# Changes to an antibody Fv against a DprA winged helix protein

The target is the DprA winged helix domain-containing protein from Chthoniobacter.

Target sequence: MTMDAHPKIPWPGTYLGRLQAVTLELRNCGAQASVEMLMERFSGVTPEQVEATLAALVLFGRVDKKGDLFVVTGKE

Starting Fv, numbered sequentially along each chain: VH: EVQLVESGGGLVQPKGSLKLSCAASGFNFDDYNMNWVRQAPGKGLEWVARITSKILLGATYYADSVKDRFTISRDDSQSMLYLQMNNLKTEDTAMYYCVRSKSEDFDPPDDYYFAYWGQGTLVTVSA VL: DIQMTQSTSSLSASLGDRVTISCRASQDISNYLNWYQQKPDGTVKVLIYYASKLASGVPSRFSGSGSGTDYSLTISNLEQEDIATYFCQQYNSVTYTFGGGTKLEIK

Predicted structure:
């Protein structure tokens, strides 16, 4: 799986929008991605914001952290 | 008061190893991302590594110049930050600073900068 | 890593002058840029964060501007205490990077 060059997605302004957008982009990356890979998908974002959104997804059981990768659990 | 006190610097030969420590006090250590920044004599500042807070799952990131040779770690129960440095090179000679960000709050993030710096510990790598 | 270039490594100016220090990023960093001052004794403090916001306790003669890849720090009405080295630093990537620094001297 490769992330082709295309316009970055504006970082959502709401907490729920961030959860939804990061979940979608994880699935678009083959159901797993690193923070660095997600940083390349979004504009107007810091690593800390991506990390915080991923940590929430891990807490909610939608994503597992495996080393540097965050992997969608298959729960919906 | 926020205090960061580095230790463990010294003289080491190329390809050697050294472990730096930073004792933190005056804040809830496990709430903050922590960083190492270095400065070679007569040179500029270089960010080396970051480890995220407990709530951000302790993720680690490294500058390209040190990746695979250095390991950042933390012990939240002792409020200690570490830098394990392996396969040292002469270009690793620098003052190493333990650094904390201004805020533990990641949203909104516009005031995210290095606010608290220790006084540093000197690492000299020479044959 | 995002490269941060400060093309001027040293700069001399007179008291009362207005000086501008430039910083260029190798890619758009969306204003996630800080300016730091390092005094001759080695102490470091932030002056400007988020490209243009003045940090608490910093004199208003310091200002930041720019967007995208090109950013500037301006010091108006230069004072003796402004003898320092100035660094830009980006935080739009998982790896933070500093510019090479600009040393300011008063002639």
């Amino acid at each position: 799986m490769t992330m082709d060059a295309h316009p970055k997605i504006p970082w959502p302004g709401t907490y729920l929008g961030r959860l939804q957008a990061v979940t979608l982009e994880l699935r678009n990356c083959g159901a797993q991605a690193s923070v660095e890979m997600l940083m390349e998908r979004f504009s107007g974002v810091t690593p800390e914001q991506v990390e915080a959104t991923l940590a929430a997804l891990v807490l909610f059981g939608r994503v597992d952290k495996k080393g540097d990768l965050f992997v969608v659990t298959g729960k919906e | 008061e926020v205090q960061l006190v580095e230790s463990g610097g010294g003289l080491v030969q190329p390809k050697g190893s050294l472990k730096l420590s930073c004792a933190a006090s005056g804040f809830n250590f496990d709430d903050y991302n922590m960083n190492w920044v270095r400065q070679a004599p007569g040179k500029g500042l270089e960010w080396v590594a970051r480890i995220t807070s407990k709530i951000l799952l302790g993720a680690t990131y490294y500058a390209d110049s040190v990746k695979d040779r250095f390991t950042i770690s933390r012990d939240d129960s002792q409020s200690m930050l570490y830098l394990q440095m392996n396969n040292l090179k002469t270009e690793d000679t620098a003052m190493y600073y333990c650094v904390r960000s201004k805020s533990e709050d990641f949203d909104p993030p516009d005031d995210y900068y290095f606010a608290y710096w220790g006084q540093g510990t000197l690492v000299t790598v020479s044959a | 890593d995002i490269q941060m270039t400060q093309s001027t490594s040293s700069l001399s100016a007179s008291l009362g002058d207005r000086v501008t220090i430039s910083c260029r990023a190798s890619q758009d960093i969306s204003n996630y840029l800080n300016w730091y001052q390092q005094k001759p004794d080695g102490t470091v403090k932030v002056l400007i964060y988020y490209a243009s916001k003045l940090a608490s306790g910093v004199p208003s003669r310091f200002s930041g501007s720019g967007s995208g890849t090109d950013y500037s720090l301006t010091i108006s009405n230069l004072e003796q205490e402004d003898i320092a080295t100035y660094f830009c630093q980006q935080y739009n990537s998982v790896t933070y990077t500093f510019g090479g620094g600009t040393k300011l001297e008063i002639k």

All structures and shifts in binding are computational predictions, unconfirmed by measurement.

## Heavy-chain G58->Y and light-chain T95->R

Taken together, heavy-chain G58->Y and light-chain T95->R appear to favor binding in the model. In CDR-L3, T95 has no stable contact, whereas the long, positively charged R95 forms a salt bridge with target E36. In CDR-H2, neither G58 nor Y58 steadily engages the target. The charge pair is the likelier source of the gain, though neither change is tested alone. This candidate becomes the parent, the design on which further changes are made.

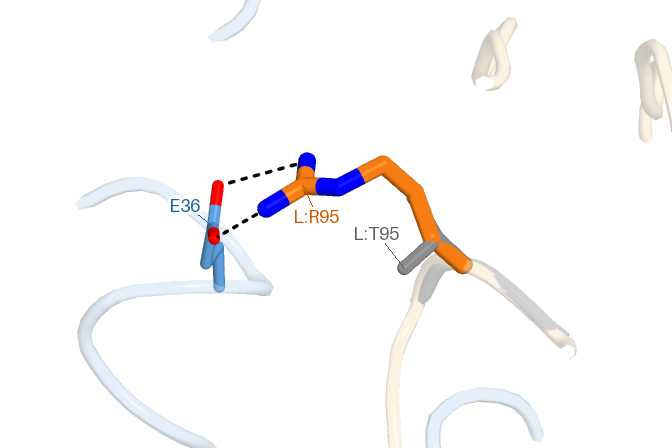
Light-chain T95->R, with the old side chain in gray, the new one in orange and target E36 in blue. In every panel, a dashed line is a polar contact in that particular model; the text counts only contacts that most of the models share.

## Heavy-chain L57->D

The heavy-chain L57->D candidate is predicted to bind far less strongly than the parent. L57, in CDR-H2, rests against target A55 and V58 on a helix and K65 on a strand. With aspartate, no reliable binding pose emerges. Burying a carboxylate against this largely nonpolar patch is probably costly, even with a lysine nearby. The parent stays.

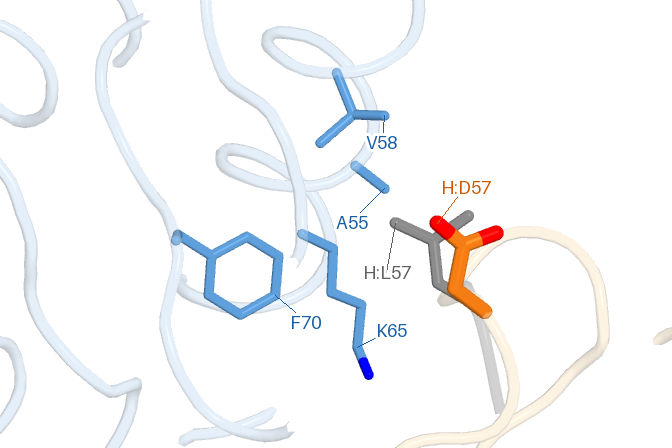
Heavy-chain L57->D, overlaid on the parent's pose, with target A55, V58, K65 and F70.

## Heavy-chain L57->N and P109->T

Our calculations indicate that heavy-chain L57->N with P109->T strongly disfavors complex formation. In the parent, L57 covers target A55, V58 and K65, while P109 in CDR-H3 lies against target T46 and Q49. The candidate cannot be placed with confidence. Both changes put polar groups where hydrocarbon meets the target, so either could be responsible, and neither is kept.

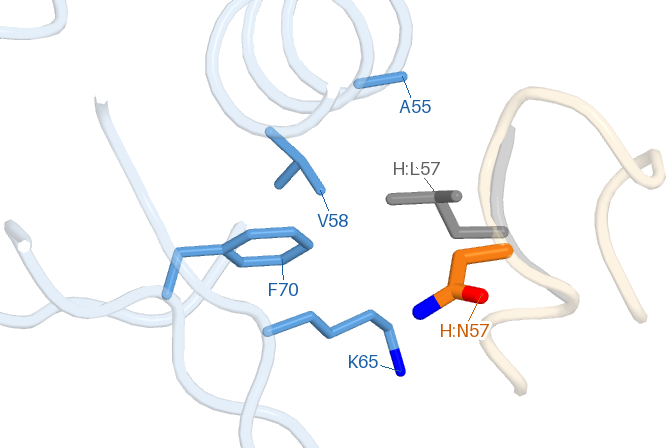
Heavy-chain L57->N, overlaid on the parent's pose, beside target A55, V58, K65 and F70.

## Heavy-chain L57->G

Following heavy-chain L57->G, the target is expected to be bound far worse than by the parent. Glycine removes the side chain that meets target A55, V58 and K65, and the pose becomes uncertain. No charge is introduced this time, which suggests that leucine's nonpolar bulk itself matters, although a more flexible loop may contribute. L57 is retained.

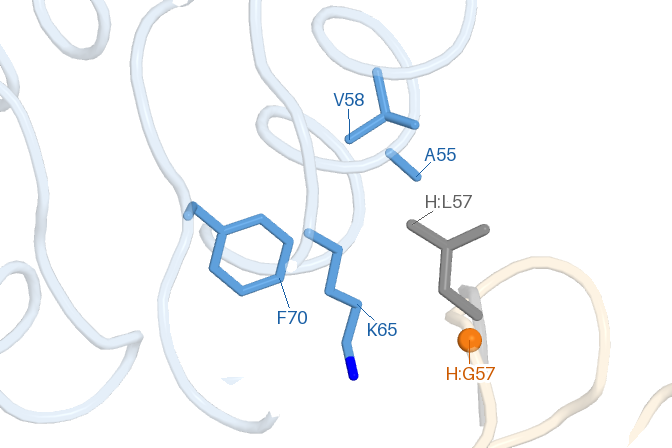
Heavy-chain L57->G with target A55, V58, K65 and F70.

## Heavy-chain N33->Q and light-chain Y91->F

As a pair, heavy-chain N33->Q and light-chain Y91->F appear to disfavor binding in the model. In CDR-H1, N33 only grazes target E48 and E51, and the longer Q33 gains a hydrogen bond to E48. In CDR-L3, F91 meets target T46 as Y91 does.

Elsewhere, target E48 loses its hydrogen bond from heavy-chain Y112 and its packing with heavy-chain F106, and light-chain V94 loses contact with target P47. The new bond may come at the expense of its neighbors, but the two changes are not separated. The parent stays.

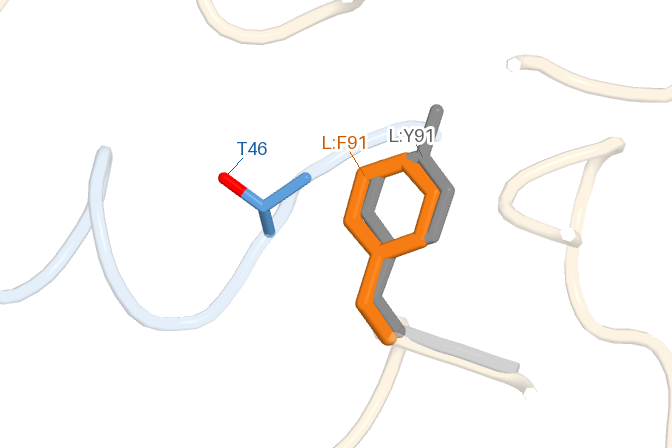
Light-chain Y91->F beside target T46.

## Heavy-chain P109->A and light-chain S93->I

The candidate with heavy-chain P109->A and light-chain S93->I is computed to bind much less strongly than the parent. Beforehand, P109 sits against target T46 and Q49, and S93 in CDR-L3 just brushes target P47. Afterward there is no trustworthy pose to inspect. Isoleucine might crowd the interface, or losing proline might loosen CDR-H3. Both changes are dropped.

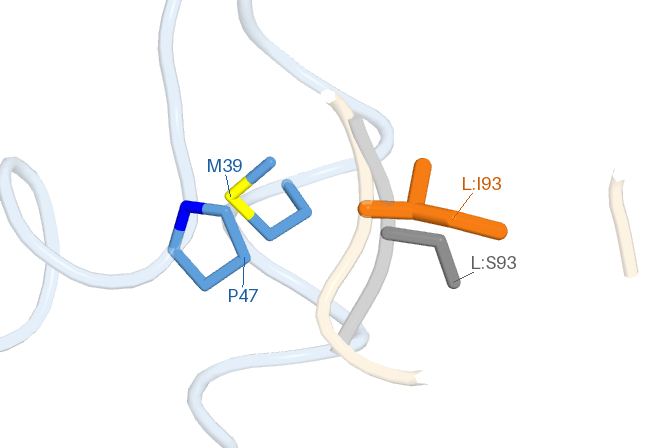
Light-chain S93->I with target M39 and P47.

## Heavy-chain A59->S and F106->Y

Our calculations indicate that heavy-chain A59->S with F106->Y favors complex formation. In CDR-H2, S59 makes only marginal contact with target K65, as A59 does. In CDR-H3, F106 leans on target E48, while Y106 has no persistent contact. Each change adds a hydroxyl, but the contacts do not explain the gain. Both are carried into the new parent.

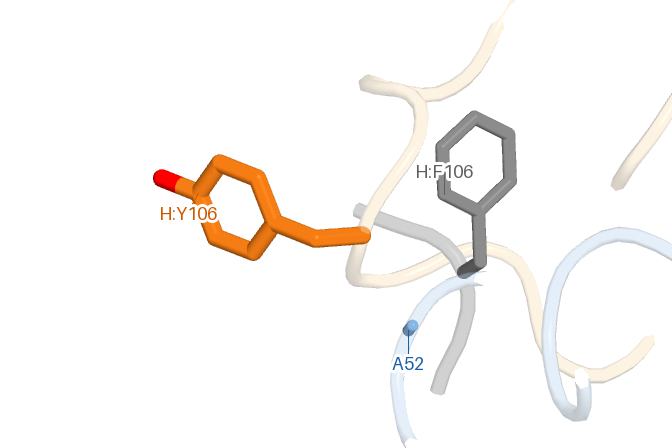
Heavy-chain F106->Y near target A52, with the old binder overlaid on the new pose.

## Light-chain Y32->F and V94->L

Following light-chain Y32->F and V94->L, the target is expected to be bound worse than by the parent. In CDR-L1, F32 still lies along the target loop of G44, V45 and T46, but lacks tyrosine's hydrogen bond to the G44 backbone. In CDR-L3, L94 meets target V35, E36 and P47 as valine does, with a longer, differently branched side chain. This candidate alone cannot show which change carries the cost, and the parent stays.

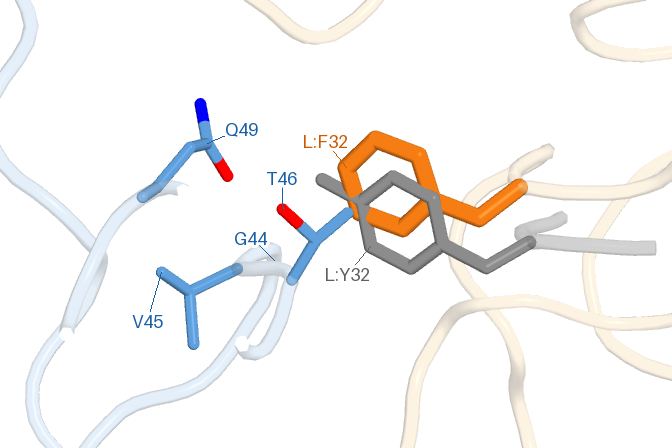
Light-chain Y32->F with target G44, V45, T46 and Q49.

## Light-chain N92->L

Taken on its own, light-chain N92->L appears to disfavor binding sharply in the model. The amide of N92, in CDR-L3, hydrogen-bonds to the backbone of target V45. Leucine's side chain cannot do this and only skims target M39, V45 and P47. Light-chain V94 also loses its packing against target V35, so the bond probably helps seat the surrounding loop. N92 is retained.

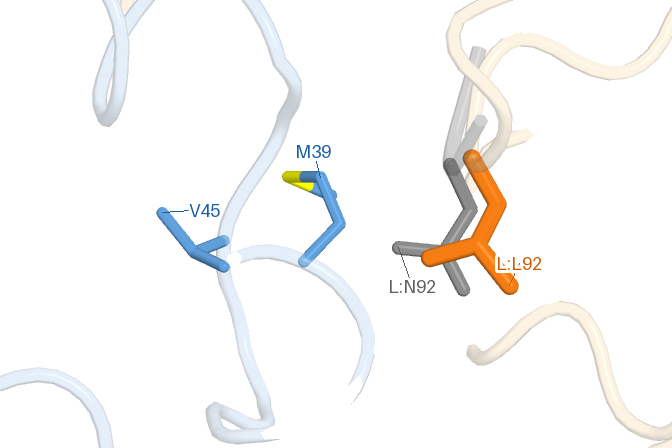
Light-chain N92->L beside target M39 and V45.

## Heavy-chain R50->Y

The heavy-chain R50->Y candidate is predicted to bind far less strongly than the parent. R50, in CDR-H2, forms salt bridges with target E48 and E51, about one helical turn apart. With tyrosine, the model finds no dependable pose. A neutral ring presumably leaves these acidic side chains without the countercharge they need at the interface. The change is discarded.

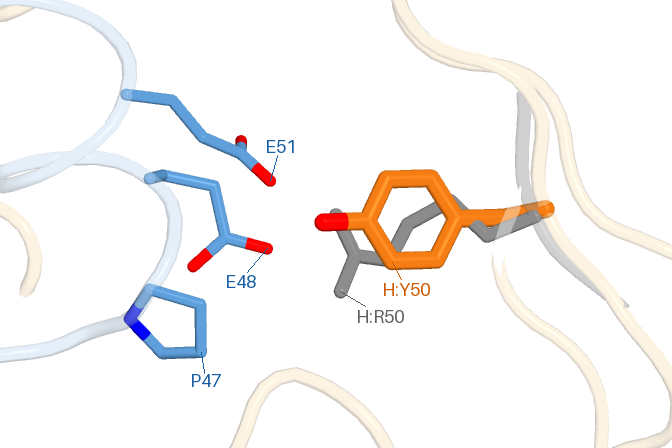
Heavy-chain R50->Y, overlaid on the parent's pose, with target P47, E48 and E51.

## Heavy-chain P109->A and Y112->P

Our calculations indicate that heavy-chain P109->A with Y112->P is roughly neutral toward complex formation. In this parent, P109 only grazes target T46 and Q49, and A109 has similarly faint contact with target E48, Q49 and A52. P112 rests against target E48 as Y112 does.

These CDR-H3 positions seem tolerant. That casts suspicion on light-chain S93->I in the earlier pairing with heavy-chain P109->A, although the parent has since changed. Neither change is carried forward.

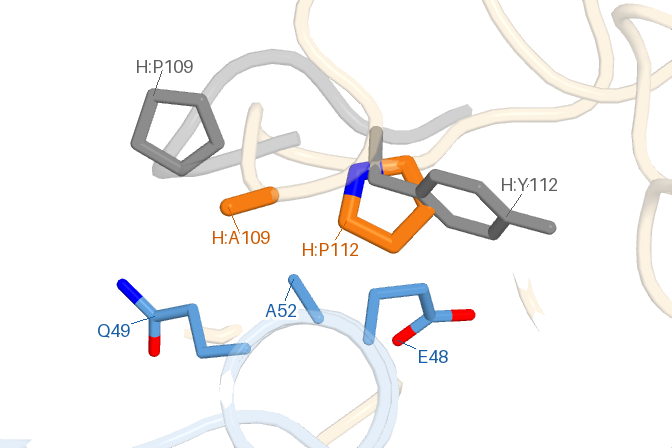
Heavy-chain P109->A and Y112->P near target E48, Q49 and A52, with the old binder overlaid on the new pose.

## Heavy-chain L57->F and light-chain Y32->R

Following heavy-chain L57->F and light-chain Y32->R, the target is expected to be bound much worse than by the parent. F57 keeps leucine's contacts and also reaches target F70. R32 keeps the backbone hydrogen bond and packing at target G44 but no longer covers V45 and T46. Meanwhile, heavy-chain P108 settles against target Q49 and A52, and heavy-chain L56 loses target A52.

Losing the flat ring on the target loop may be costly, or the larger F57 may displace its neighbor. The added contacts evidently do not compensate, and the parent stays.

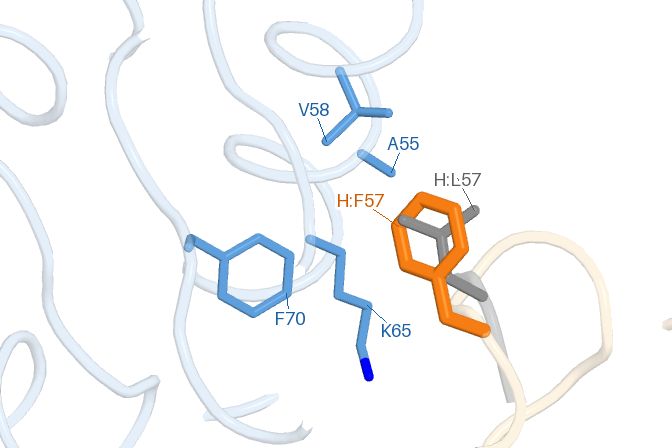
Heavy-chain L57->F with target A55, V58, K65 and F70.

## Light-chain Y32->F

Taken on its own, light-chain Y32->F appears to favor binding in the model. The ring still covers target G44, V45 and T46 without the hydrogen bond to G44, and heavy-chain framework residue Y61 gains packing against target V35. The hydroxyl's bond may not repay the cost of removing it from water.

The same change fares worse on this parent when paired with light-chain V94->L, so that leucine is the likely liability, perhaps through a poorer fit. The F32 candidate becomes the parent.

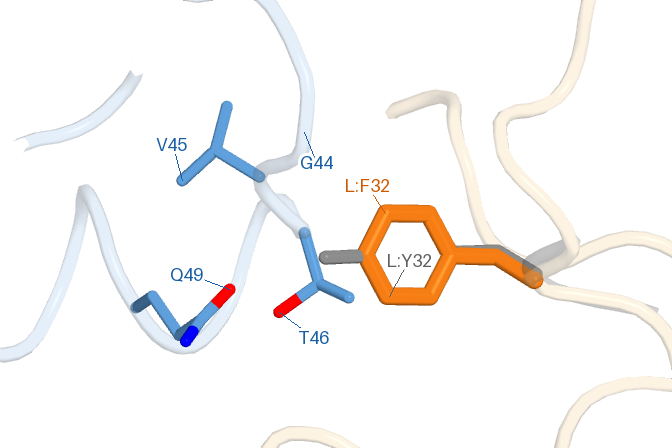
Light-chain Y32->F beside target G44, V45, T46 and Q49.

## Heavy-chain L56->F and light-chain Y91->D

The candidate with heavy-chain L56->F and light-chain Y91->D is computed to bind far less strongly than the parent. In CDR-H2, L56 meets target E51 and A52, whereas F56 keeps only A52. Y91 rests on target T46, whereas D91 scarcely reaches T46 and P47. Packing thins at both sites, and aspartate adds negative charge facing an already acidic surface. Either change could account for the loss, and both are dropped.

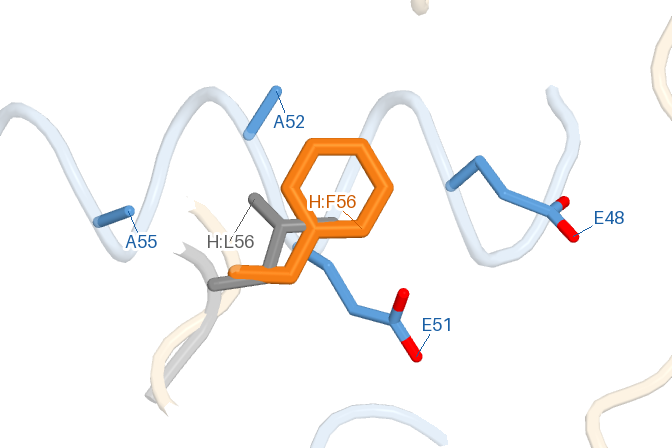
Heavy-chain L56->F with target E48, E51, A52 and A55.

## Heavy-chain L56->S and light-chain V94->R

Our calculations indicate that heavy-chain L56->S with light-chain V94->R strongly disfavors complex formation. In the parent, L56 lies against target E51 and A52, and V94 fits among target V35, E36 and P47. The candidate has no reliable pose. Serine may be too small to replace leucine, and arginine too large for valine's site despite the nearby glutamate. Their effects cannot be separated, and the parent stays.

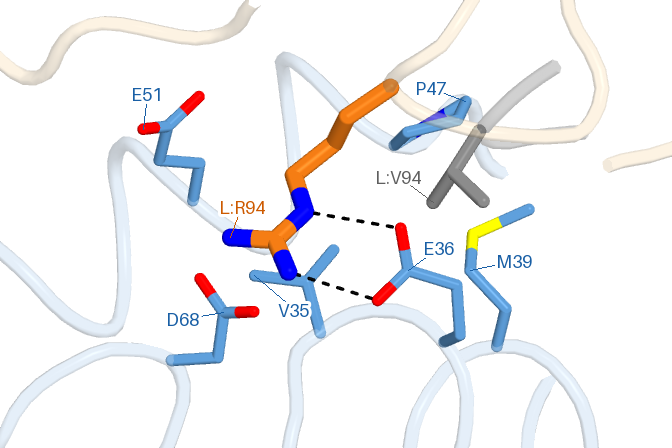
Light-chain V94->R with target V35, E36, M39, P47, E51 and D68.

## The resulting design

The best design overall carries heavy-chain G58->Y, A59->S and F106->Y with light-chain Y32->F and T95->R. It is predicted to bind far better than the starting Fv, and its interface is modelled with confidence.

Final Fv: VH: EVQLVESGGGLVQPKGSLKLSCAASGFNFDDYNMNWVRQAPGKGLEWVARITSKILLYSTYYADSVKDRFTISRDDSQSMLYLQMNNLKTEDTAMYYCVRSKSEDYDPPDDYYFAYWGQGTLVTVSA VL: DIQMTQSTSSLSASLGDRVTISCRASQDISNFLNWYQQKPDGTVKVLIYYASKLASGVPSRFSGSGSGTDYSLTISNLEQEDIATYFCQQYNSVRYTFGGGTKLEIK

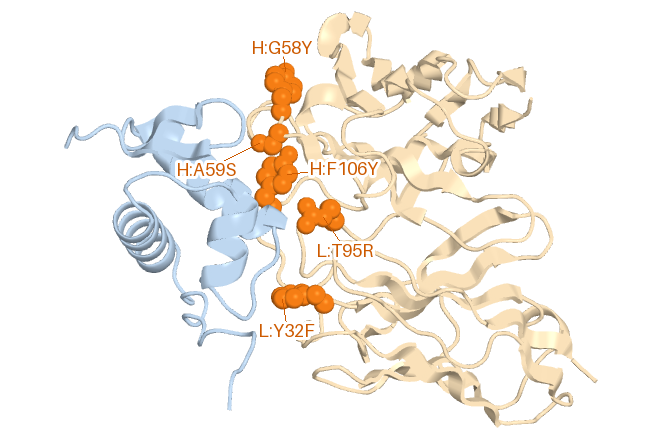
The final complex, with the target in pale blue, the binder in pale orange and side chains that differ from the start as orange spheres.

## What this target wants from a binder

The predictions favor complementary charges on the target's helices: heavy-chain R50 against E48 and E51, and probably light-chain R95 against E36. The best design also pairs heavy-chain D107 with target R18, and has hydrogen bonds from heavy-chain Y61 to target E51 and from light-chain Y96 to target E48, though these three positions are never varied.

Around the charges, the predictions favor closely fitted aliphatic side chains. Heavy-chain L57 on target A55, V58 and K65 is the clearest case, while support for heavy-chain L56 and light-chain V94 comes from paired changes. Along the target loop from G44 to T46, they favor light-chain F32 over tyrosine, the hydrogen-bonding amide of light-chain N92, and probably the ring of light-chain Y91.

They argue against aspartate or glycine at heavy-chain 57, losing the charge at heavy-chain 50, and a nonpolar replacement for light-chain N92. Extra bulk at light-chain 93 or 94 also looks unfavorable, with less certainty.